Engineer: The target is a DNA-binding response regulator of the OmpR family, from Dermacoccaceae.

Target sequence: MKLLVLDRSGAVGPRLHASLENRGYEVDSTSESSIALWHSGIGNIDAVVICCDRPGLDDLAKVAELGGNPDRIPVVVLVAAADDTDVVRVLDAGADDLLCSPVSAREFDARLRAIVRRATPRAGPSLEVGTLRLEPQERRAWRDDHELELSPREFDLLEVFMRHPGRLLTREFLLDGVWDIAYLGRSNVVDQGVSHVRRKIDRPFGRDDLQTVRGAGYRLRAS

Starting minibinder: DDIITKNMSKEEKLKLYTKSYNKYIRKYKFNLKQYKKVVKFYKKFKKKAESKGDKEDVKFIEDFIKKMERKLKLYEHFIRYNKRKIIKLLQ

This is the structural model for those sequences.
């Protein structure tokens, strides 16, 4: 789960950032709320955490700006202090929750996961490409009636192909979609991953749906 | 305990910002290299694209290039942000 921390003052943000990283979140920090809107256009952030000592007019404006977008990312406000009026104002501005420190990591995790879950569209219907079927929420895949035993990375790679049936996907596109978190992907990790997927989805069934496009990348035949 | 850890020393803040700065420098360098590869391939592929399917692939690659450009600008922002924080702490 990836979080963006907005901290105007610089006092609370570093402490929150460090604590969230220790909890296993991927965390970025900035003072500029416009970056949160830009991240939403890329689809890389699961939630925005606005942190401050007390919520002020600037913080309410940021909440309203982020909360007013139809494709909005969940917004949680974390403060050191707030009275009942502050709570009402923050929630009325469009925040999904307001939390006052001290708040345990366990409570933060539970509330944040619930908010992200509610904001995430129901995982779309199963993906189907020819006789391949994939259930994104359950992380299961089949060829016809035969369930495929995919590693987590093989599943992610197959899903990328099945979301773009018939499209030429460059090695760089696949690397970005599946290995972007990997620090220094060797140039051959995409080729090895595709080879592993091909051995599971095609070879046992006498099929050639996952095709190499020489010098360019790969394509899952849309048949 | 509390999700906000108490008091960070100047040294601890410097470690945090430096870690993030170095992370985004590495991300920028890596993604710039991939960007250049995609742009080079795109220019060759676009010249040879004749079929409707090829032209749809060209558009798909163009959209990916735009996404990569946005990512590079975002990484540049975080590089500048963390650098500013480091400089301010050293003043």
């Amino acid at each position: 789960m990836k979080l963006l921390v907005l901290d105007r003052s610089g006092a609370v943000g570093p402490r929150l950032h460090a604590s969230l990283e220790n909890r296993g979140y991927e965390v970025d920090s900035t003072s500029e709320s416009s970056i949160a809107l830009w991240h939403s256009g890329i689809g890389n952030i699961d939630a925005v955490v606005i942190c401050c000592d007390r919520p002020g007019l600037d913080d309410l404006a940021k909440v309203a700006e982020l909360g007013g977008n139809p494709d909005r990312i969940p917004v949680v406000v974390l403060v050191a202090a707030a009275d009942d009026t502050d709570v009402v104002r923050v929630l009325d501005a469009g925040a999904d929750d307001l939390l006052c420190s001290p708040v345990s990591a366990r409570e933060f995790d539970a509330r944040l996961r619930a908010i992200v879950r509610r904001a995430t569209p129901r995982a779309g219907p199963s993906l189907e490409v020819g006789t391949l079927r994939l259930e994104p929420q359950e992380r299961r895949a089949w060829r016809d009636d035969h369930e495929l035993e995919l590693s987590p990375r093989e599943f992610d790679l197959l899903e990328v192909f099945m979301r773009h049936p018939g499209r030429l996907l460059t090695r760089e596109f696949l690397l970005d979609g599946v290995w972007d978190i990997a620090y220094l992907g060797r140039s051959n990790v995409v080729d090895q991953g595709v080879s592993h997927v091909r051995r599971k989805i095609d070879r046992p069934f006498g099929r050639d749906d996952l095709q190499t496009v020489r010098g360019a990348g790969y394509r899952l035949r849309a048949s | 305990d509390d999700i906000i850890t108490k008091n960070m020393s100047k040294e601890e803040k410097l470690k945090l910002y430096t870690k993030s700065y170095n992370k985004y420098i590495r991300k920028y360098k890596f993604n710039l290299k991939q960007y250049k590869k995609v742009v080079k391939f795109y220019k060759k592929f676009k010249k040879k694209a004749e079929s409707k399917g090829d032209k749809e692939d060209v558009k798909f690659i163009e959209d990916f290039i735009k996404k990569m450009e946005r990512k590079l600008k975002l990484y540049e922002h975080f590089i500048r942000y963390n650098k500013r924080k480091i400089i301010k702490l050293l003043q």

All structures and binding effects discussed here are computed predictions, not laboratory measurements.

What does K27R+N31L do in the binder's first helix?

Analyst: It is predicted to improve binding. K27 only grazes the target's E26, whereas R27 forms a salt bridge with it and rests against target A182. N31 has no lasting partner, but L31 meets the target's I181. A longer positive side chain and a new hydrophobic contact could both help, so neither swap gets sole credit. This variant becomes the parent sequence.

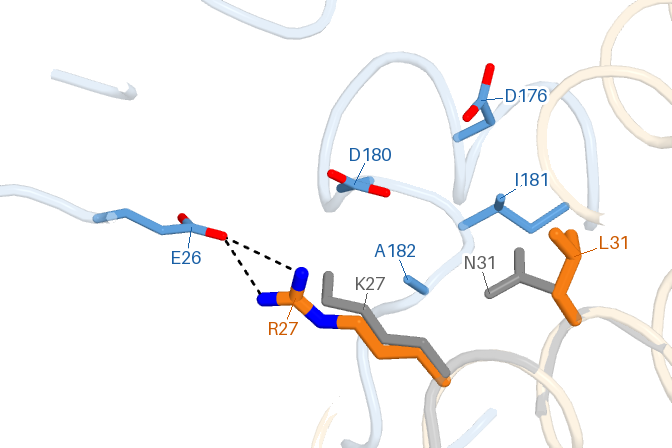
K27R+N31L near target E26, I181 and A182, with old side chains in gray, new ones in orange and target residues in blue. Here and below, any dashes link polar atoms that lie close in one sampled model; a bond that most other predictions lack is treated as absent in the text.

Engineer: What about F30I+F64M, with a swap in each helix?

Analyst: The predicted effect is strongly negative, and no reliable binding position emerges. In the parent sequence, F30 covers the target's L175, I181, A182 and Y183, while F64 lies against its E172, F173 and D176. Branched isoleucine and flexible methionine may fail to replace those broad rings. Neither is kept.

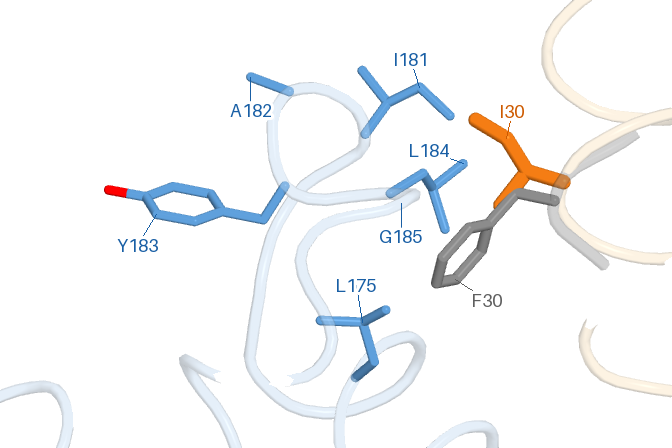
F30I beside target L175, I181, A182 and Y183.

Engineer: How does K6Y+F60W fare?

Analyst: It is expected to be a much weaker binder. Position 6, in the N-terminal loop, hardly engages the target either way. In the second helix, W60 retains the phenylalanine's target neighbors, H164, R167, L169 and F173. However, binder G53 loses its backbone hydrogen bond to target R167, and binder I4 leaves target L78. The larger ring may strain the fit, though the contacts don't fully explain the drop. The parent sequence stays.

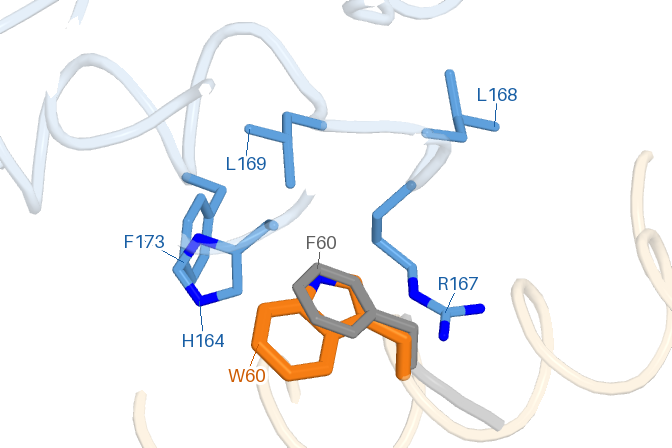
F60W among target H164, R167, L169 and F173.

Engineer: And Y17H+F60Y?

Analyst: This pair is predicted to impair binding severely, leaving no dependable arrangement of the complex. Y17, in the first helix, only brushes the target's P14, while F60 has a well-developed contact site. Tyrosine adds a hydroxyl that might lack room or a partner there, but the pair doesn't separate the two effects. Both swaps are dropped.

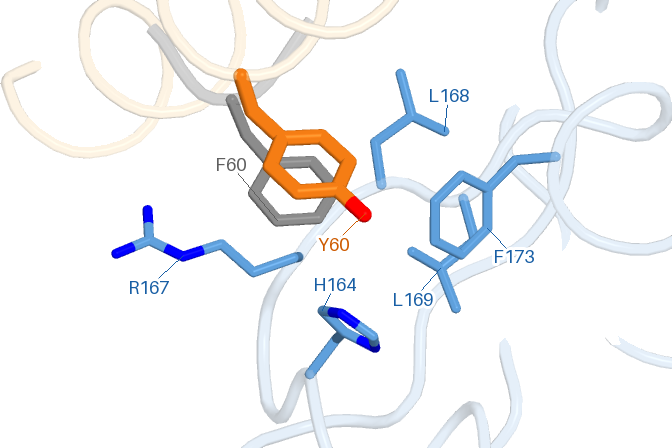
F60Y with target H164, R167, L169 and F173.

Engineer: What happens with F60W+R70W, both in the second helix?

Analyst: The predicted effect is large and negative. Besides altering the ring at 60, it replaces an arginine that leans on the target's W38 and I42. Tryptophan could suit such nonpolar neighbors in principle, but the binder can't be placed with any certainty, so its new contacts are unknown. The parent sequence stands.

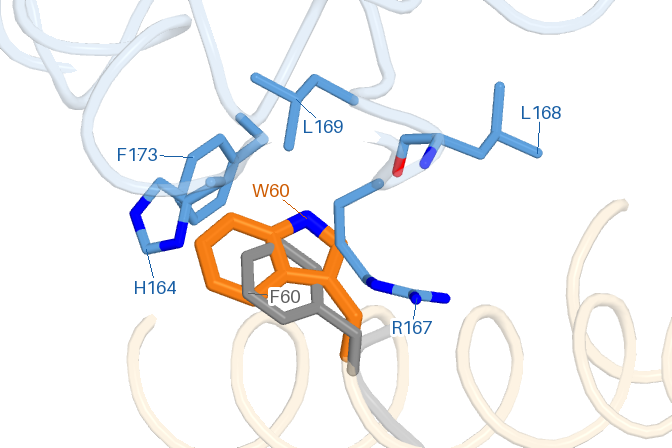
F60W near target H164, R167, L169 and F173, with the variant overlaid on the parent's pose.

Engineer: How about D2M+D57W?

Analyst: That variant is expected to be a far weaker binder. In the loop, D2 hydrogen-bonds to the target's S101 and V103 backbone, whereas M2 merely rests along P102, V103 and S104. In the second helix, D57 makes salt bridges with target R167 and R219 and a hydrogen bond to the L168 backbone. W57 just lies against R167. Losing a negative charge between arginines is a plausible cost, though the loop changes too. Neither swap is retained.

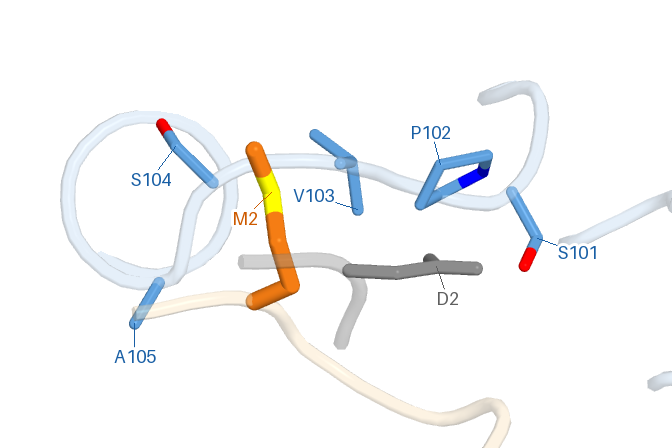
D2M alongside target S101, P102, V103 and S104.

Engineer: What does E56S+F64M give in the second helix?

Analyst: A sharply negative predicted effect, with no trustworthy placement on the target. Serine is short and uncharged, so it cannot reproduce E56's salt bridge to target R167. Methionine again removes the ring next to target F173. Both variants containing F64M fare badly, which suggests the ring matters, but each has a second swap. The parent sequence is unchanged.

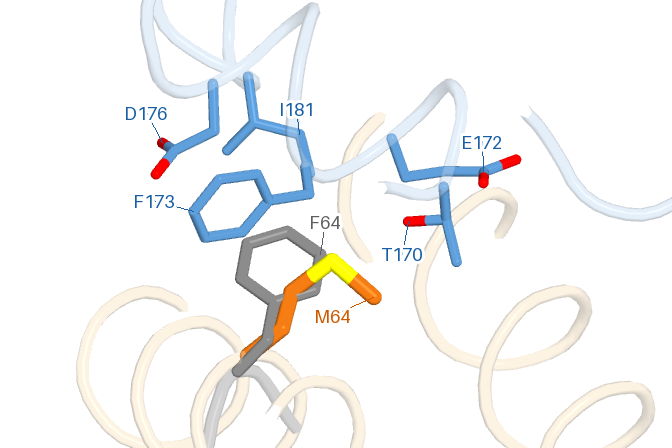
F64M near target E172, F173 and D176, with the variant superimposed on the parent's pose.

Engineer: And D2P+L74E?

Analyst: It is predicted to impair binding greatly, and where the binder would sit is unresolved. Proline removes D2's carboxylate and restricts the loop backbone. L74, in the second helix, nestles against the target's I35, W38 and H39, a largely nonpolar surface where a charged glutamate would probably be costly. These swaps are discarded.

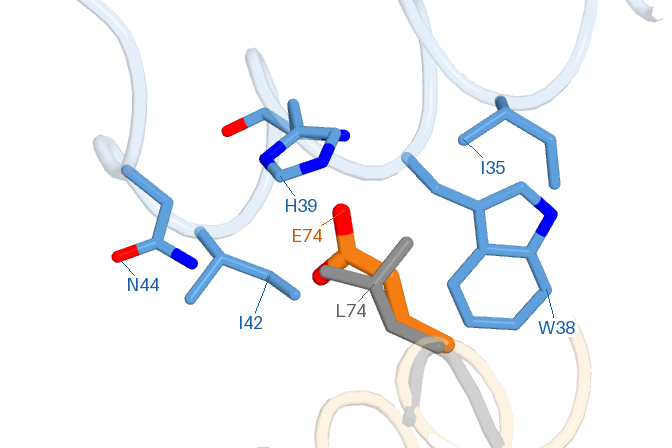
L74E by target I35, W38 and H39, with the variant overlaid on the parent's pose.

Engineer: What about R70Y+K85N, further along the second helix?

Analyst: This is expected to be a weaker binder. R70 touches the target's W38 and I42 and K85 skims its G10, but neither replacement holds a contact. The binder also shifts, and its I3 loses backbone hydrogen bonds to target S19 and V103. Arginine's flexible stem may fit better than a ring, consistent with the R70W variant, although neither swap is isolated. The parent sequence remains.

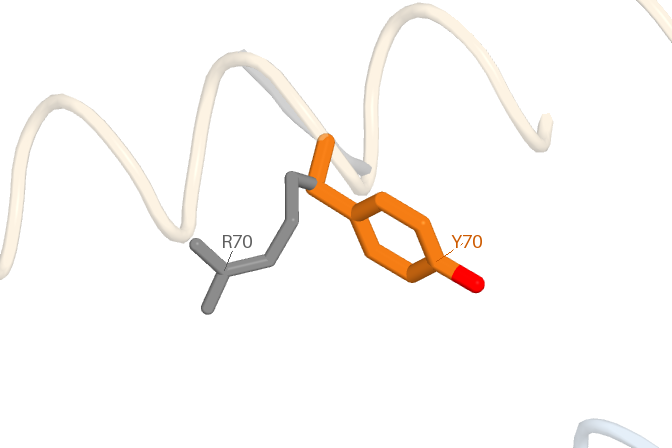
R70Y with the parent overlaid on the variant's pose and no target residue close enough to draw.

Engineer: How does D1A+F60L turn out?

Analyst: The predicted effect is heavily negative, with no credible bound arrangement. D1, at the loop's tip, only lightly touches the target's V103, S104 and A105. Leucine keeps position 60 hydrophobic but gives up its flat aromatic face. With tryptophan, tyrosine and leucine all appearing in much poorer variants, this site seems to favor phenylalanine specifically, though every case involves another swap. This pair is dropped too.

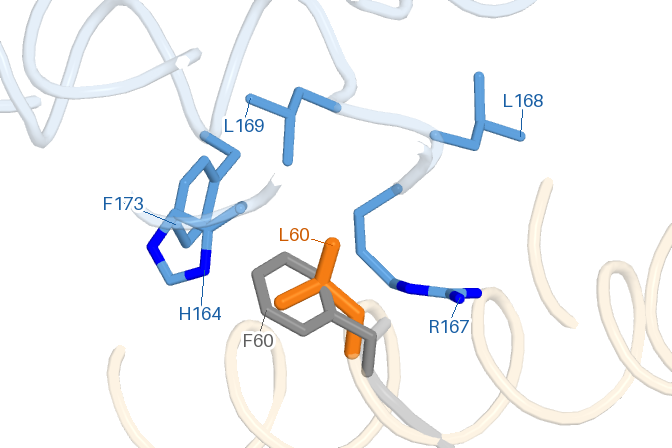
F60L near target H164, R167, L169 and F173, with the variant superimposed on the parent's pose.

Engineer: What of K13E+Y17H in the first helix?

Analyst: The predicted effect is essentially neutral. E13 sits against the target's P14, which K13 only grazes, and H17 stays as marginal there as the tyrosine. These positions appear tolerant, which points to F60Y as the likelier problem in Y17H+F60Y. The parent sequence is kept.

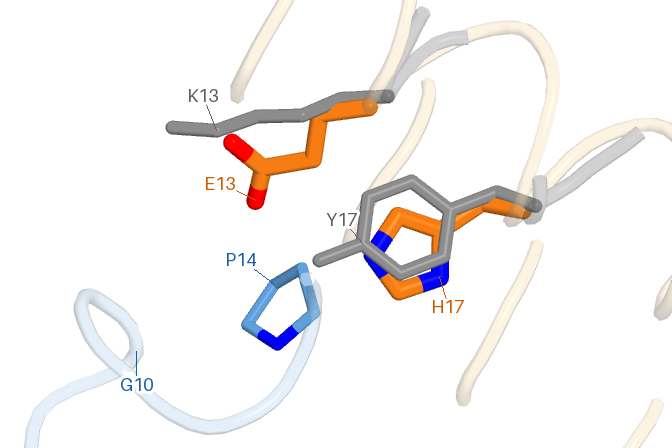
K13E+Y17H next to target G10 and P14.

Engineer: And I4V+N7P in the N-terminal loop?

Analyst: It is expected to be a stronger binder. I4 contacts the target's V12, R15 and L78. The smaller V4 keeps only R15, while binder T5 takes over V12 and L78. P7 makes a backbone hydrogen bond to target R15, which N7 scarcely reaches. Binder D2 loses its hydrogen bonds, so those look dispensable. Proline may steady the rearranged loop, but the gain belongs to the pair. This becomes the parent sequence.

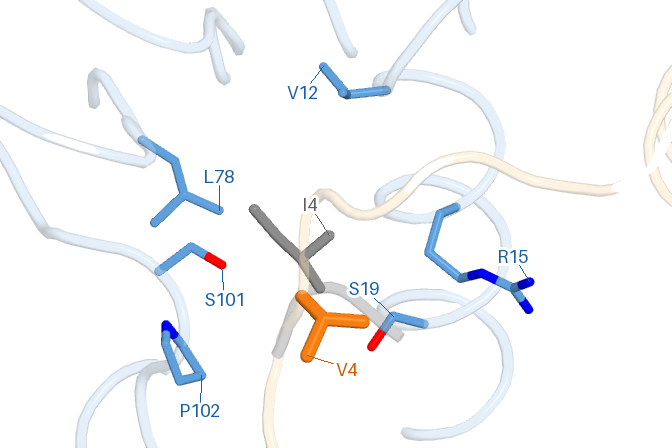
I4V among target V12, R15, S19 and L78.

Engineer: What does I3D+S20N do?

Analyst: It is predicted to leave binding about the same. In the loop, I3 lies against the target's S19, L20, V103, A105 and F108. D3 instead hydrogen-bonds to target S101 and the V103 backbone, while binder V4 moves onto target L16 and V103. The loop seems to slide along by a residue, with valine partly filling isoleucine's role. In the first helix, N20 hydrogen-bonds to target H17, which serine hardly touches. With no net gain, neither swap is adopted.

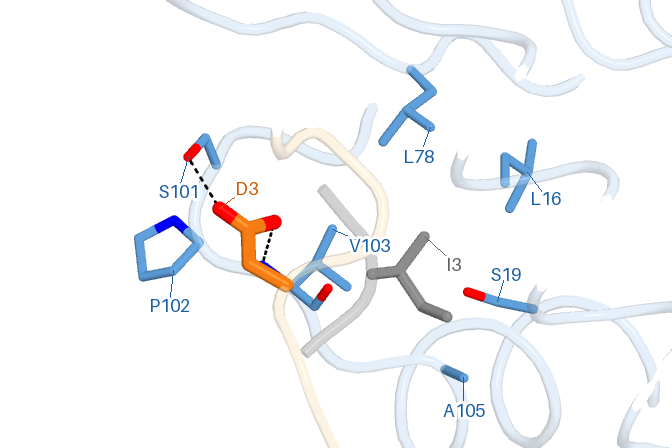
I3D near target L16, S19, S101, P102 and V103.

Engineer: What if the pair is D1G+I3D?

Analyst: Again, the predicted effect is negligible. D1's backbone hydrogen bond to target A105 disappears, and G1 finds no regular partner. D3 once more bonds to the target's S101 and V103, and binder V4 reaches target L16, L78 and V103. The repeated rearrangement suggests the loop has alternative, similarly good fits. The parent sequence holds.

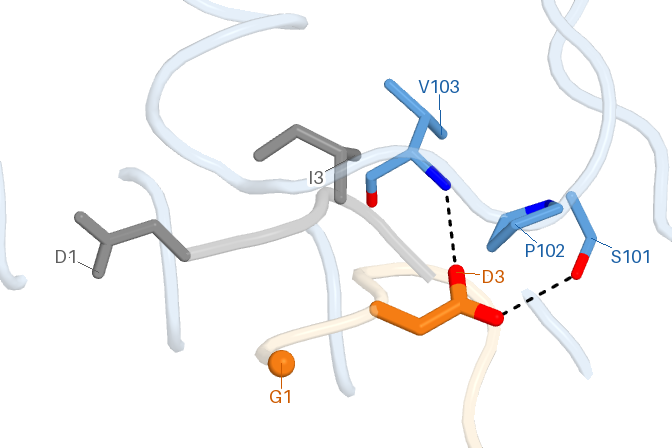
D1G+I3D beside target S101, P102 and V103, with the parent overlaid on the variant's pose.

Engineer: How does M8V+K67D fare?

Analyst: It is predicted to impair binding. In the loop, V8 keeps methionine's contacts with the target's P14 and R15 and adds a backbone hydrogen bond to its A11. In the second helix, D67 loses lysine's salt bridge to target D176, and binder K71 loses its own to target D180. A negative charge facing this acidic region is the likelier cause, though it isn't isolated. Neither swap goes forward.

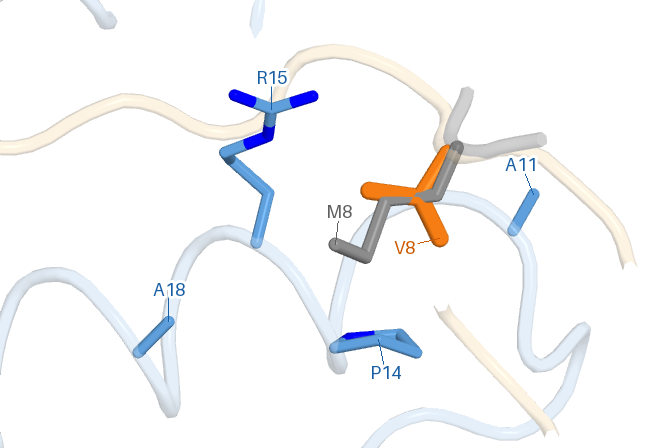
M8V near target A11, P14, R15 and A18.

Engineer: And Y24K+Y81L, one in each helix?

Analyst: The predicted effect is markedly negative. Y24 rests on the target's D28 and hydrogen-bonds to it, whereas K24 bonds to the target's V27 backbone. Y81 lies along target S29, T30 and S31, but L81 has no persistent contact. The binder shifts, gaining some contacts but losing the salt bridge from its K19 to target E21. The tyrosines may help hold it in position, so the parent sequence stays.

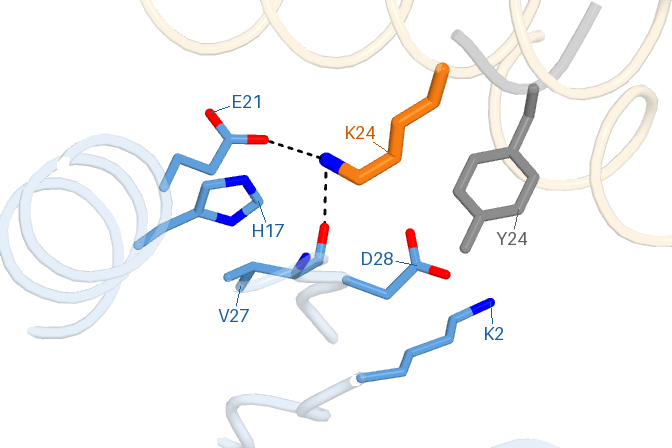
Y24K near target H17, E21, V27 and D28.

Engineer: Which design is best overall?

Analyst: The one carrying I4V+N7P+K27R+N31L. It is expected to be a much stronger binder than the starting design, and its interface is predicted with confidence.

Final sequence: DDIVTKPMSKEEKLKLYTKSYNKYIRRYKFLLKQYKKVVKFYKKFKKKAESKGDKEDVKFIEDFIKKMERKLKLYEHFIRYNKRKIIKLLQ

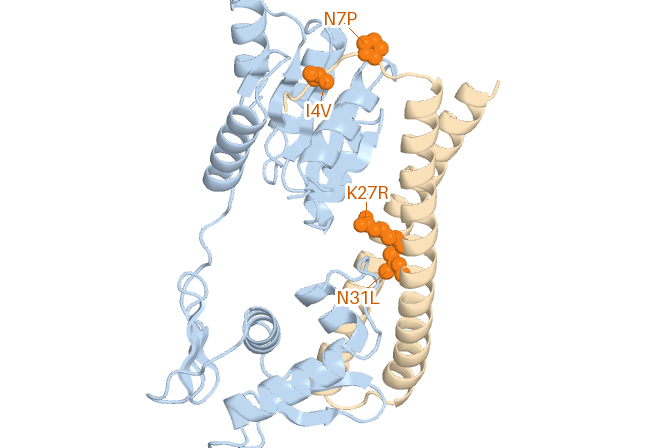
The final complex, with the target in pale blue, the binder in pale orange and the changed side chains as orange spheres.

Engineer: So what does this target want from a binder?

Analyst: Since the swaps come in pairs, individual preferences are inferences. The predictions favor phenylalanine at binder positions 30, 60 and 64, against the target surfaces around L175, L169 and F173. They also favor nonpolar L31 beside target I181, L74 against target W38 and H39, and tyrosines at 24 and 81 along target D28 to S31.

The favored charges complement the target: binder E56 and D57 face its R167, with D57 also reaching R219, while binder R27 meets its E26 and binder K67 and K71 meet its D176. The N-terminal loop is more adaptable and does best with V4 and P7 together near target R15.

The predictions argue against replacing those aromatic rings, removing the acids at 56 and 57, placing an acid at 67 or 74, or putting a bulky ring at 70. They favor adding contacts at underused positions while preserving the established aromatic and charged ones.